Q: The target is the POTRA domain of cell division protein DivIB from Clostridium botulinum: FNIESIEIKGNVNIPKEVIKDSSTIKTGNNIFYTNKKDAIENISLNPYIEEVKITKKLPNKLQIYVKER

The starting design is a 91-residue minibinder: SSLEELMREMDRLLDLMGEQVARVLGEERPRREAERLKRIFRRLAEKEPEDAEEYVSFLAAMLSALRSMRSSRAVRRLWDAFVKVVMEGPQ

Folding the sequences together gives this model.
């Protein structure tokens, strides 16, 4: 029930690893208590990102969608 | 569905899960654990309403899995792992 994968969607020019690292969400974290608000805030610091959405895909996946500027 | 409808469905699914596990294991504790889980999932859904539909889908899948298991040992392992992860997270 811990996060096993973090899926990045919507990126075109920004590497997936940059977005994943910015989120500070790690595999092994408890998916029920992942702080989506903090992660969205951290990713949004990137000036090339217009919008961020994080969706839980239970039991073990997170999907991070970004809209680039 | 409205958030209140989704939370009622989560309650129903958790009640059914607690009943199923309690019957298979011959123990009352899963019913008490289900009551605590209902309060937790309501708080999670109220904090992040967009997650409520995924919680309903997940709980429905969990109930189906618990009902399909042939071993009380497998039921106990799945239930205990689920309860542990949900109850031991941050408040």
């Amino acid at each position: 029930f811990n996060i096993e994968s973090i899926e990045i969607k919507g990126n075109v020019n920004i590497p997936k690893e940059v977005i994943k690292d910015s989120s500070t969400i790690k595999t092994g974290n408890n998916i029920f208590y992942t702080n989506k608000k903090d992660a969205i805030e951290n990713i949004s610091l990137n000036p090339y990102i217009e919008e961020v959405k994080i969706t839980k895909k239970l039991p073990n996946k997170l999907q991070i969608y970004v809209k680039e500027r | 569905s409205s958030l209140e409808e989704l939370m009622r469905e989560m309650d129903r699914l958790l009640d059914l899960m607690g009943e199923q596990v309690a019957r298979v294991l011959g123990e009352e504790r899963p019913r008490r654990e289900a009551e605590r889980l209902k309060r937790i999932f309501r708080r999670l859904a109220e904090k992040e309403p967009e997650d409520a539909e995924e919680y309903v889908s997940f709980l429905a899948a969990m109930l189906s899995a618990l009902r399909s298991m042939r071993s009380s040992r497998a039921v106990r392992r799945l239930w205990d792992a689920f309860v542990k992860v949900v109850m031991e997270g941050p408040q």

Where do they meet?

A: Binder helices 2, 3 and 4 cover a hydrophobic patch formed by target loop residues Phe1, Phe32, Tyr33, Leu58 and Pro59. Binder carboxylates pair with target Lys36 and Lys56. All structures and outcomes here are computed, with no experimental test.

Q: How does a variant with Ser57 to Arg and Val86 to Leu stack up against the start?

A: Ser57, in helix 3, has no stable contact; Val86, in helix 4, touches target Phe32 and Tyr33. Predicted binding comes out ahead, making this the reference, the best design so far. Leu86 keeps those contacts and Arg57 hydrogen-bonds to the target Leu58 backbone, which may help, though neither substitution is isolated.

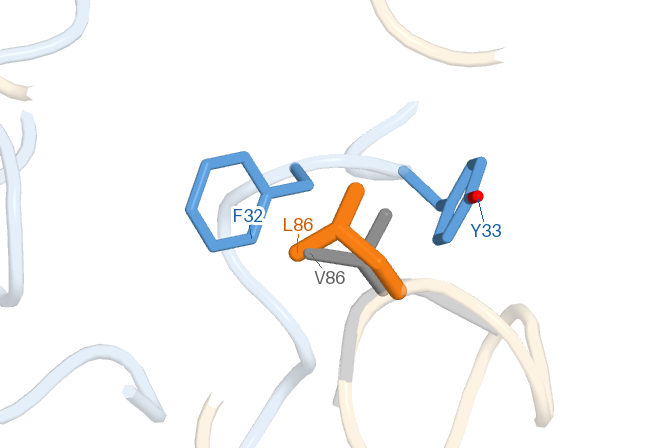
Val86 to Leu beside target Phe32 and Tyr33, with the old side chain gray, the new orange and target residues blue. Here and below, any dashes link polar atoms that lie close in one sampled model; the text counts only contacts that most of the models share.

Q: Is Phe41 to Trp with Pro90 to Tyr expected to enhance or reduce affinity?

A: Phe41, in helix 2, rests on target Phe32, and loop residue Pro90 on target Tyr33. The expectation is a reduction. Trp41 also reaches target Leu58, but Tyr90 only grazes Tyr33, and two polar links to target Lys56 disappear, perhaps displaced by the added bulk.

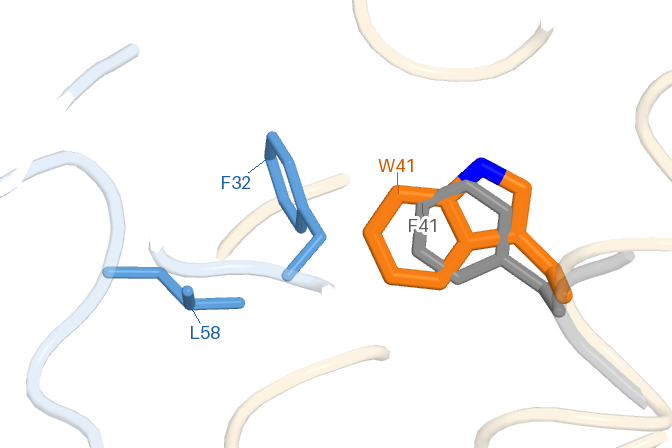
Phe41 to Trp, with target Phe32 and Leu58.

Q: Imagine the reference with Glu54 to Leu and Leu78 to Lys. How would affinity compare?

A: Glu54, in helix 3, touches target Leu58 and hydrogen-bonds to its backbone; Leu78, in helix 4, meets target Phe1. Predicted affinity is lower. Leu54 still packs but cannot make that bond, Lys78 finds no lasting partner, and other contacts loosen. Either substitution could be responsible.

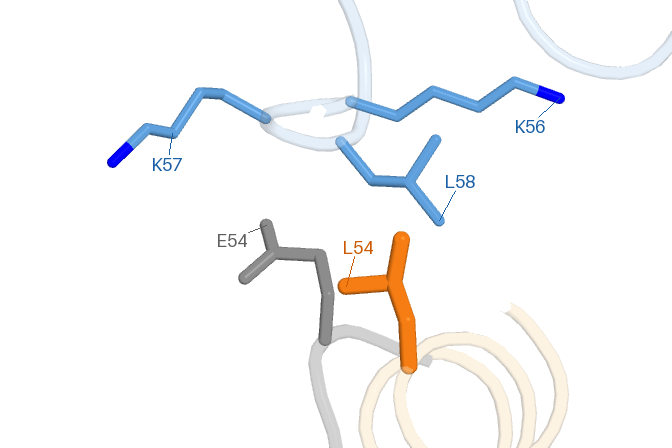
Glu54 to Leu, with target Lys56, Lys57 and Leu58.

Q: Where does Met87 to Phe stand on binding?

A: Met87, in helix 4, has no persistent target contact. The variant is predicted to be ahead and becomes the reference. Phe87 has no such contact either, so the contacts leave this gain unexplained.

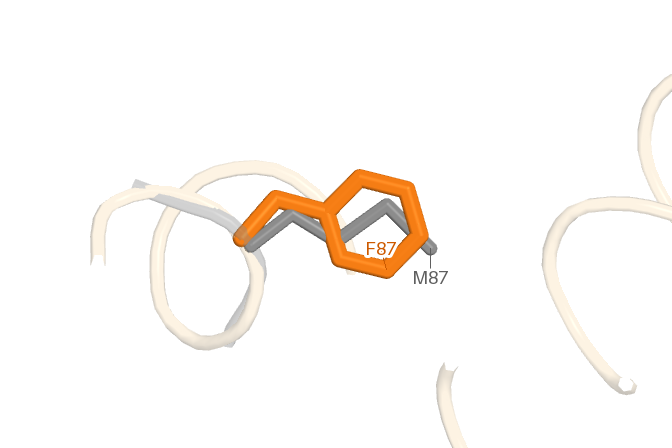
Met87 to Phe, with no target residue close enough to draw.

Q: Should Glu54 to Asn enhance or reduce affinity?

A: Glu54 holds target Leu58 through packing and a bond to its backbone. The substitution is expected to reduce affinity. Asn54 bonds to the target Lys56 backbone instead, while binder Asp51 and Tyr55 lose their polar links to that lysine. Glutamate's longer polar side chain probably fits better.

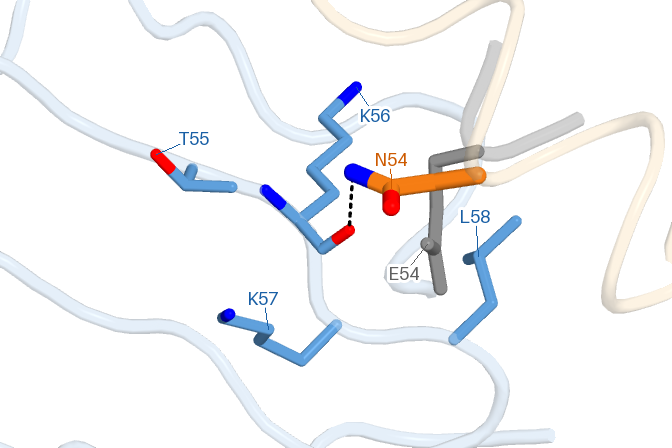
Glu54 to Asn, with target Thr55 through Leu58.

Q: Suppose only Glu48 to Gln is made. How does affinity compare?

A: Loop residue Glu48 lies against target Lys36 and forms a salt bridge with target Lys56. Modelled affinity is lower. Gln48 bonds to the target Thr34 backbone instead. The side chains are similar in size, so the charge likely matters.

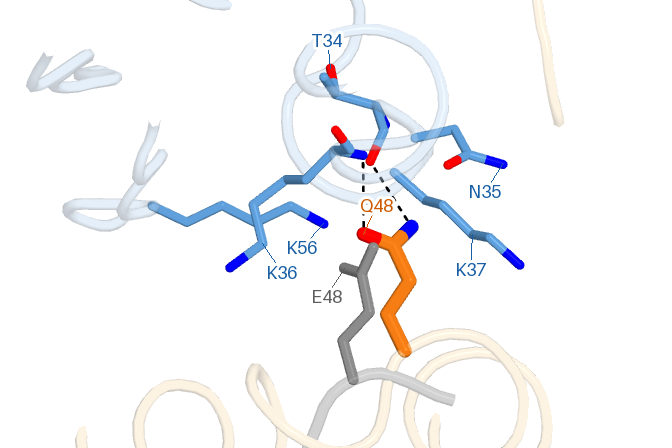
Glu48 to Gln, with target Thr34, Lys36 and Lys56.

Q: How does Ala81 to Tyr with Pro90 to Tyr stack up?

A: Ala81, in helix 4, touches target Phe1, and Pro90 target Tyr33. Predicted binding falls behind. Tyr81 keeps its partner and binder Tyr55 gains contact with target Phe32, but Tyr90 hardly meets Tyr33. Losing proline's packing may contribute.

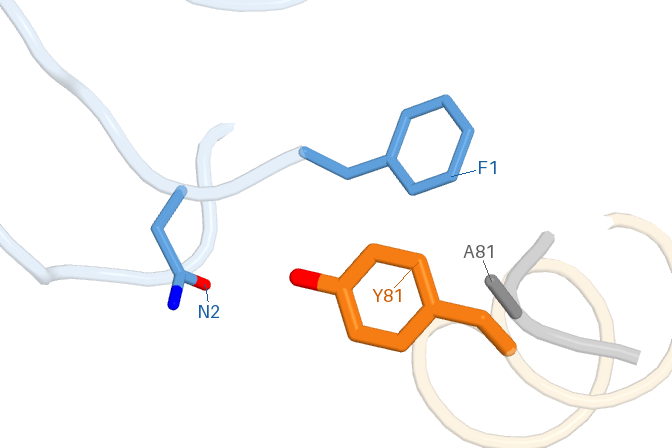
Ala81 to Tyr, with target Phe1 and Asn2.

Q: Would Asp51 to Tyr with Phe58 to Ile be enhancing or reducing?

A: In helix 3, Asp51 pairs with target Lys36 and Lys56, while Phe58 nestles among target Phe1, Phe32, Leu58 and Pro59. A large reduction is expected. The variant cannot be placed reliably, so its contacts are unknown; it plausibly loses both a charged and a hydrophobic anchor.

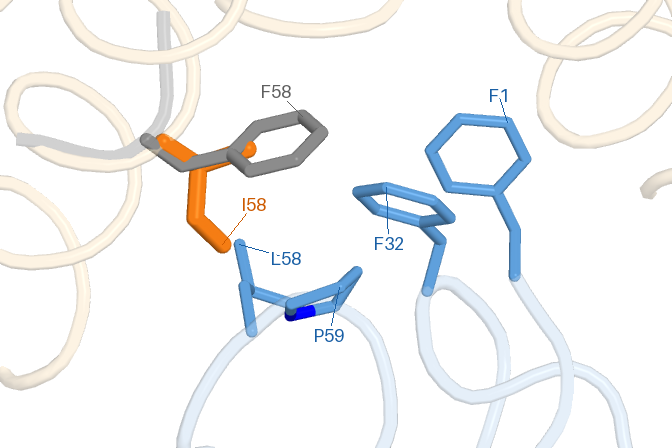
Phe58 to Ile, laid onto the reference pose, with target Phe1, Phe32, Leu58 and Pro59.

Q: Picture Val85 to Ser with Leu86 to Ala. What happens to affinity?

A: Both helix 4 residues touch target Phe32, and Val85 also meets target Phe1. Predicted affinity is higher, and this becomes the reference. Ser85 keeps the packing and adds hydrogen bonds to target Asn30 and the Phe1 backbone. Ala86 retains its backbone bond to target Tyr33 but leaves Phe32, which binder Phe82 now touches. The hydroxyl may satisfy polar groups at the patch's edge, though the credit belongs to the pair.

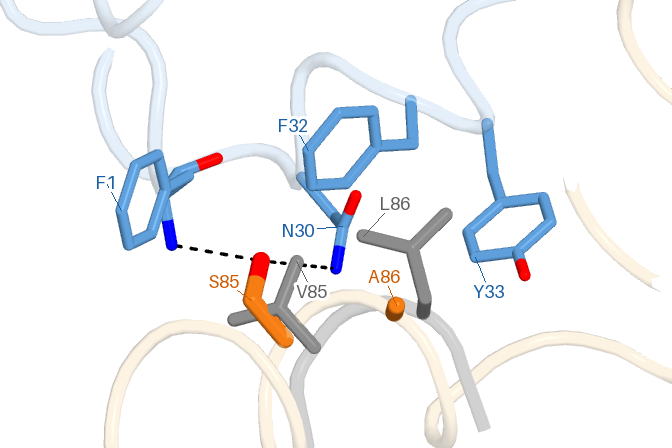
Val85 to Ser and Leu86 to Ala, with target Phe1, Asn30, Phe32 and Tyr33.

Q: How does Glu50 to Met with Leu78 to Val fare?

A: Glu50, in helix 3, forms a salt bridge with target Lys36; Leu78 now only brushes target Phe1. Predicted binding is far behind. Met50 scarcely reaches Lys36, Val78 loses contact, and binder Glu48's bridge to target Lys56 breaks. Weaker charge pairing is a likely contributor.

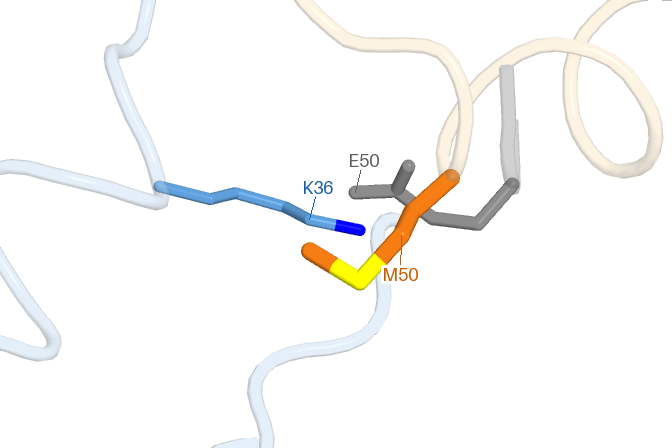
Glu50 to Met, with target Lys36.

Q: Is Leu44 to Lys expected to raise or lower affinity?

A: Leu44, in helix 2, lies on target Phe32 and Tyr33. Affinity is expected to drop. Lys44 keeps both contacts and even bonds to the Phe32 backbone, but partly burying a charge beside aromatic rings may cost more than that bond repays.

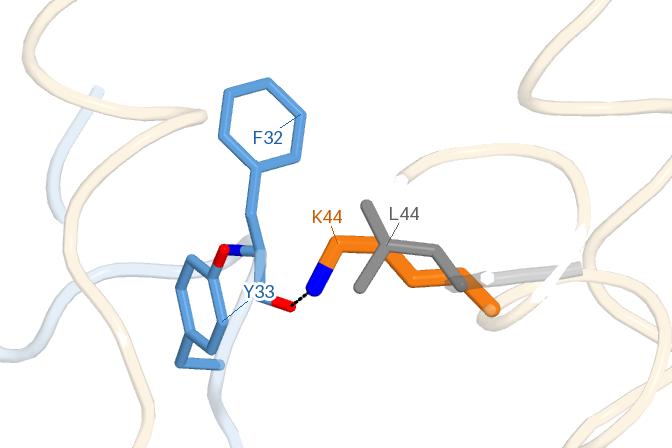
Leu44 to Lys, with target Phe32 and Tyr33.

Q: Imagine Asp51 to Glu with Leu78 to Asn. How would that compare?

A: Asp51 bridges target Lys36 and Lys56, and Leu78 skims target Phe1. Computed affinity is lower. Glu51 keeps the Lys36 bridge but trades the other for packing and a bond to the Lys56 backbone; Asn78 has no stable partner. Aspartate's length may better suit pairing with both lysines, though the effects are not separated.

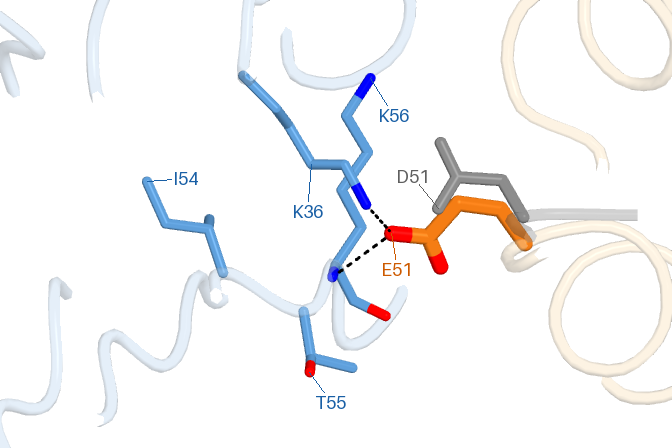
Asp51 to Glu, with target Lys36 and Ile54 through Lys56.

Q: How does Asp51 to Leu alone stack up?

A: It replaces the carboxylate between those two target lysines. Predicted binding lands far behind. Leu51 leans on target Lys56 with neither salt bridge, and binder Glu48 stops packing against target Lys36. Leucine is roughly aspartate's shape, which points to charge as the key property.

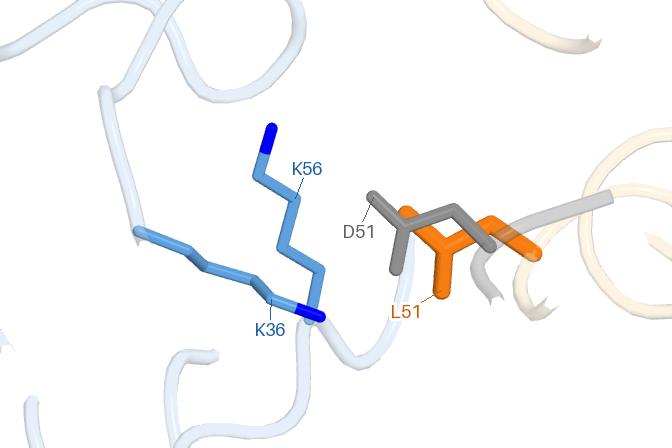
Asp51 to Leu, with target Lys36 and Lys56.

Q: Should Glu48 to Ala with Glu54 to Leu enhance or reduce affinity?

A: Glu48 engages target Lys36 and Lys56; Glu54 touches target Lys56 and Leu58. A large reduction is expected. Ala48 falls out of contact, Leu54 packs without bonding to the Leu58 backbone, and binder Phe58 leaves target Pro59. Packing apparently cannot replace these polar interactions.

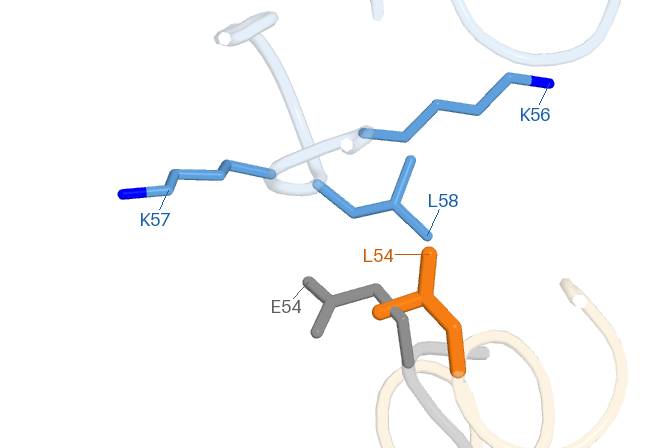
Glu54 to Leu, with target Lys56 through Leu58.

Q: Consider a version with Phe58 to Ile and Ser85 to Ala. How does its affinity compare?

A: Phe58 spans the hydrophobic patch, and Ser85 hydrogen-bonds to target Phe1 and Asn30. Predicted affinity is much lower. Ile58 reaches only target Leu58, while Ala85 keeps its packing and backbone bond but lacks the hydroxyl's bonds. Both losses may contribute.

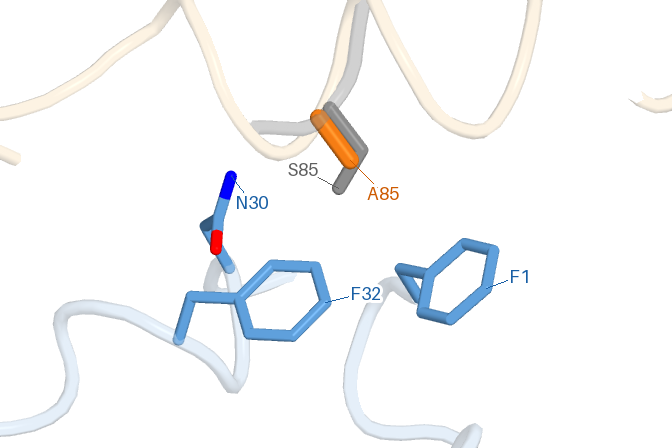
Ser85 to Ala, with target Phe1, Asn30 and Phe32.

Q: Where does Leu44 to Trp with Phe58 to Trp stand?

A: Leu44 covers target Phe32 and Tyr33; Phe58 also meets Phe32, along with target Phe1, Leu58 and Pro59. Modelled binding is far behind. Trp44 keeps its partners, but Trp58 and binder Phe41 lose Phe32, and binder Ser85 loses a bond to target Asn30. The larger rings may crowd the interface.

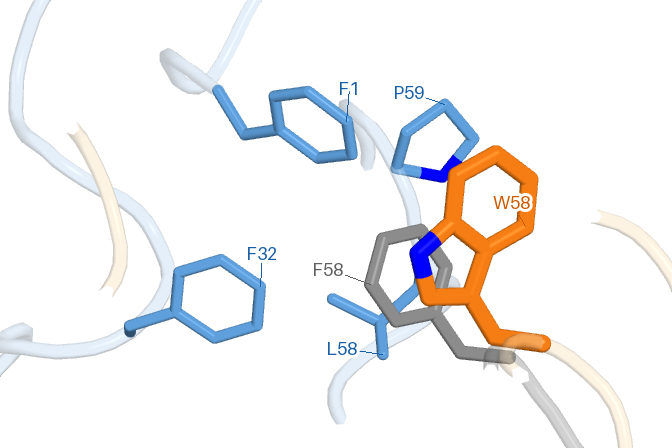
Phe58 to Trp, with target Phe1, Phe32, Leu58 and Pro59.

Q: Is Gly89 to Val with Pro90 to Gly expected to be enhancing or reducing?

A: In the binder's tail, Gly89 grazes target Tyr33 and Pro90 rests against it. The pair is expected to reduce affinity. Both new residues only brush that tyrosine, suggesting that proline's rigid ring offers it a better surface.

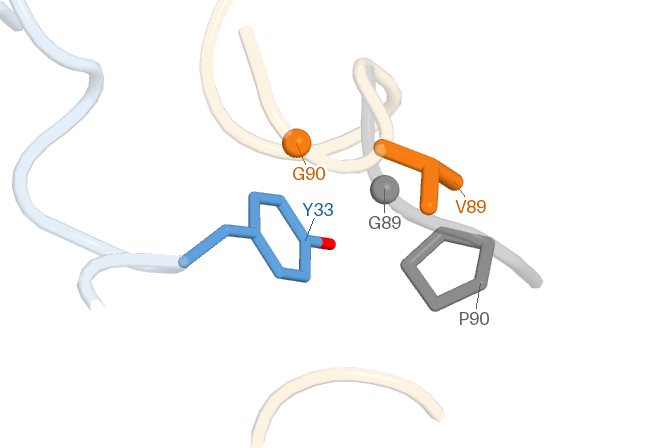
Gly89 to Val and Pro90 to Gly by target Tyr33, with the old binder laid onto the new pose.

Q: Which design is best overall?

A: The one carrying Ser57 to Arg, Val85 to Ser, Val86 to Ala and Met87 to Phe. Its predicted binding is far better than the start's, with a confidently modelled interface, although neither Arg57 nor Phe87 holds a steady target contact there.

Its sequence is: SSLEELMREMDRLLDLMGEQVARVLGEERPRREAERLKRIFRRLAEKEPEDAEEYVRFLAAMLSALRSMRSSRAVRRLWDAFVKSAFEGPQ

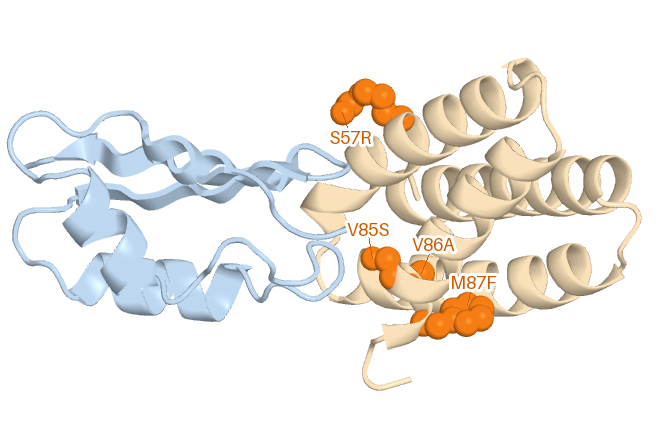
The whole complex, with the target pale blue, the binder pale orange and side chains that differ from the start as orange spheres.

Q: What does this target want from a binder?

A: The predictions favor a closely fitted hydrophobic center: binder Phe58 across the patch, with Phe41, Leu44, Met62 and Phe82 around the target's aromatic rings and Pro90 against target Tyr33. Beside it, they favor binder carboxylates at 48, 50 and 51, especially Asp51, facing target Lys36 and Lys56, and Glu54 reaching the target Leu58 backbone. In helix 4, they prefer the small pair Ser85 and Ala86, with the hydroxyl bonding to target Phe1 and Asn30. They disfavor neutralizing those acids or placing lysine at 44 and, judging from paired substitutions, putting tryptophans in the center or replacing Phe58 or Pro90.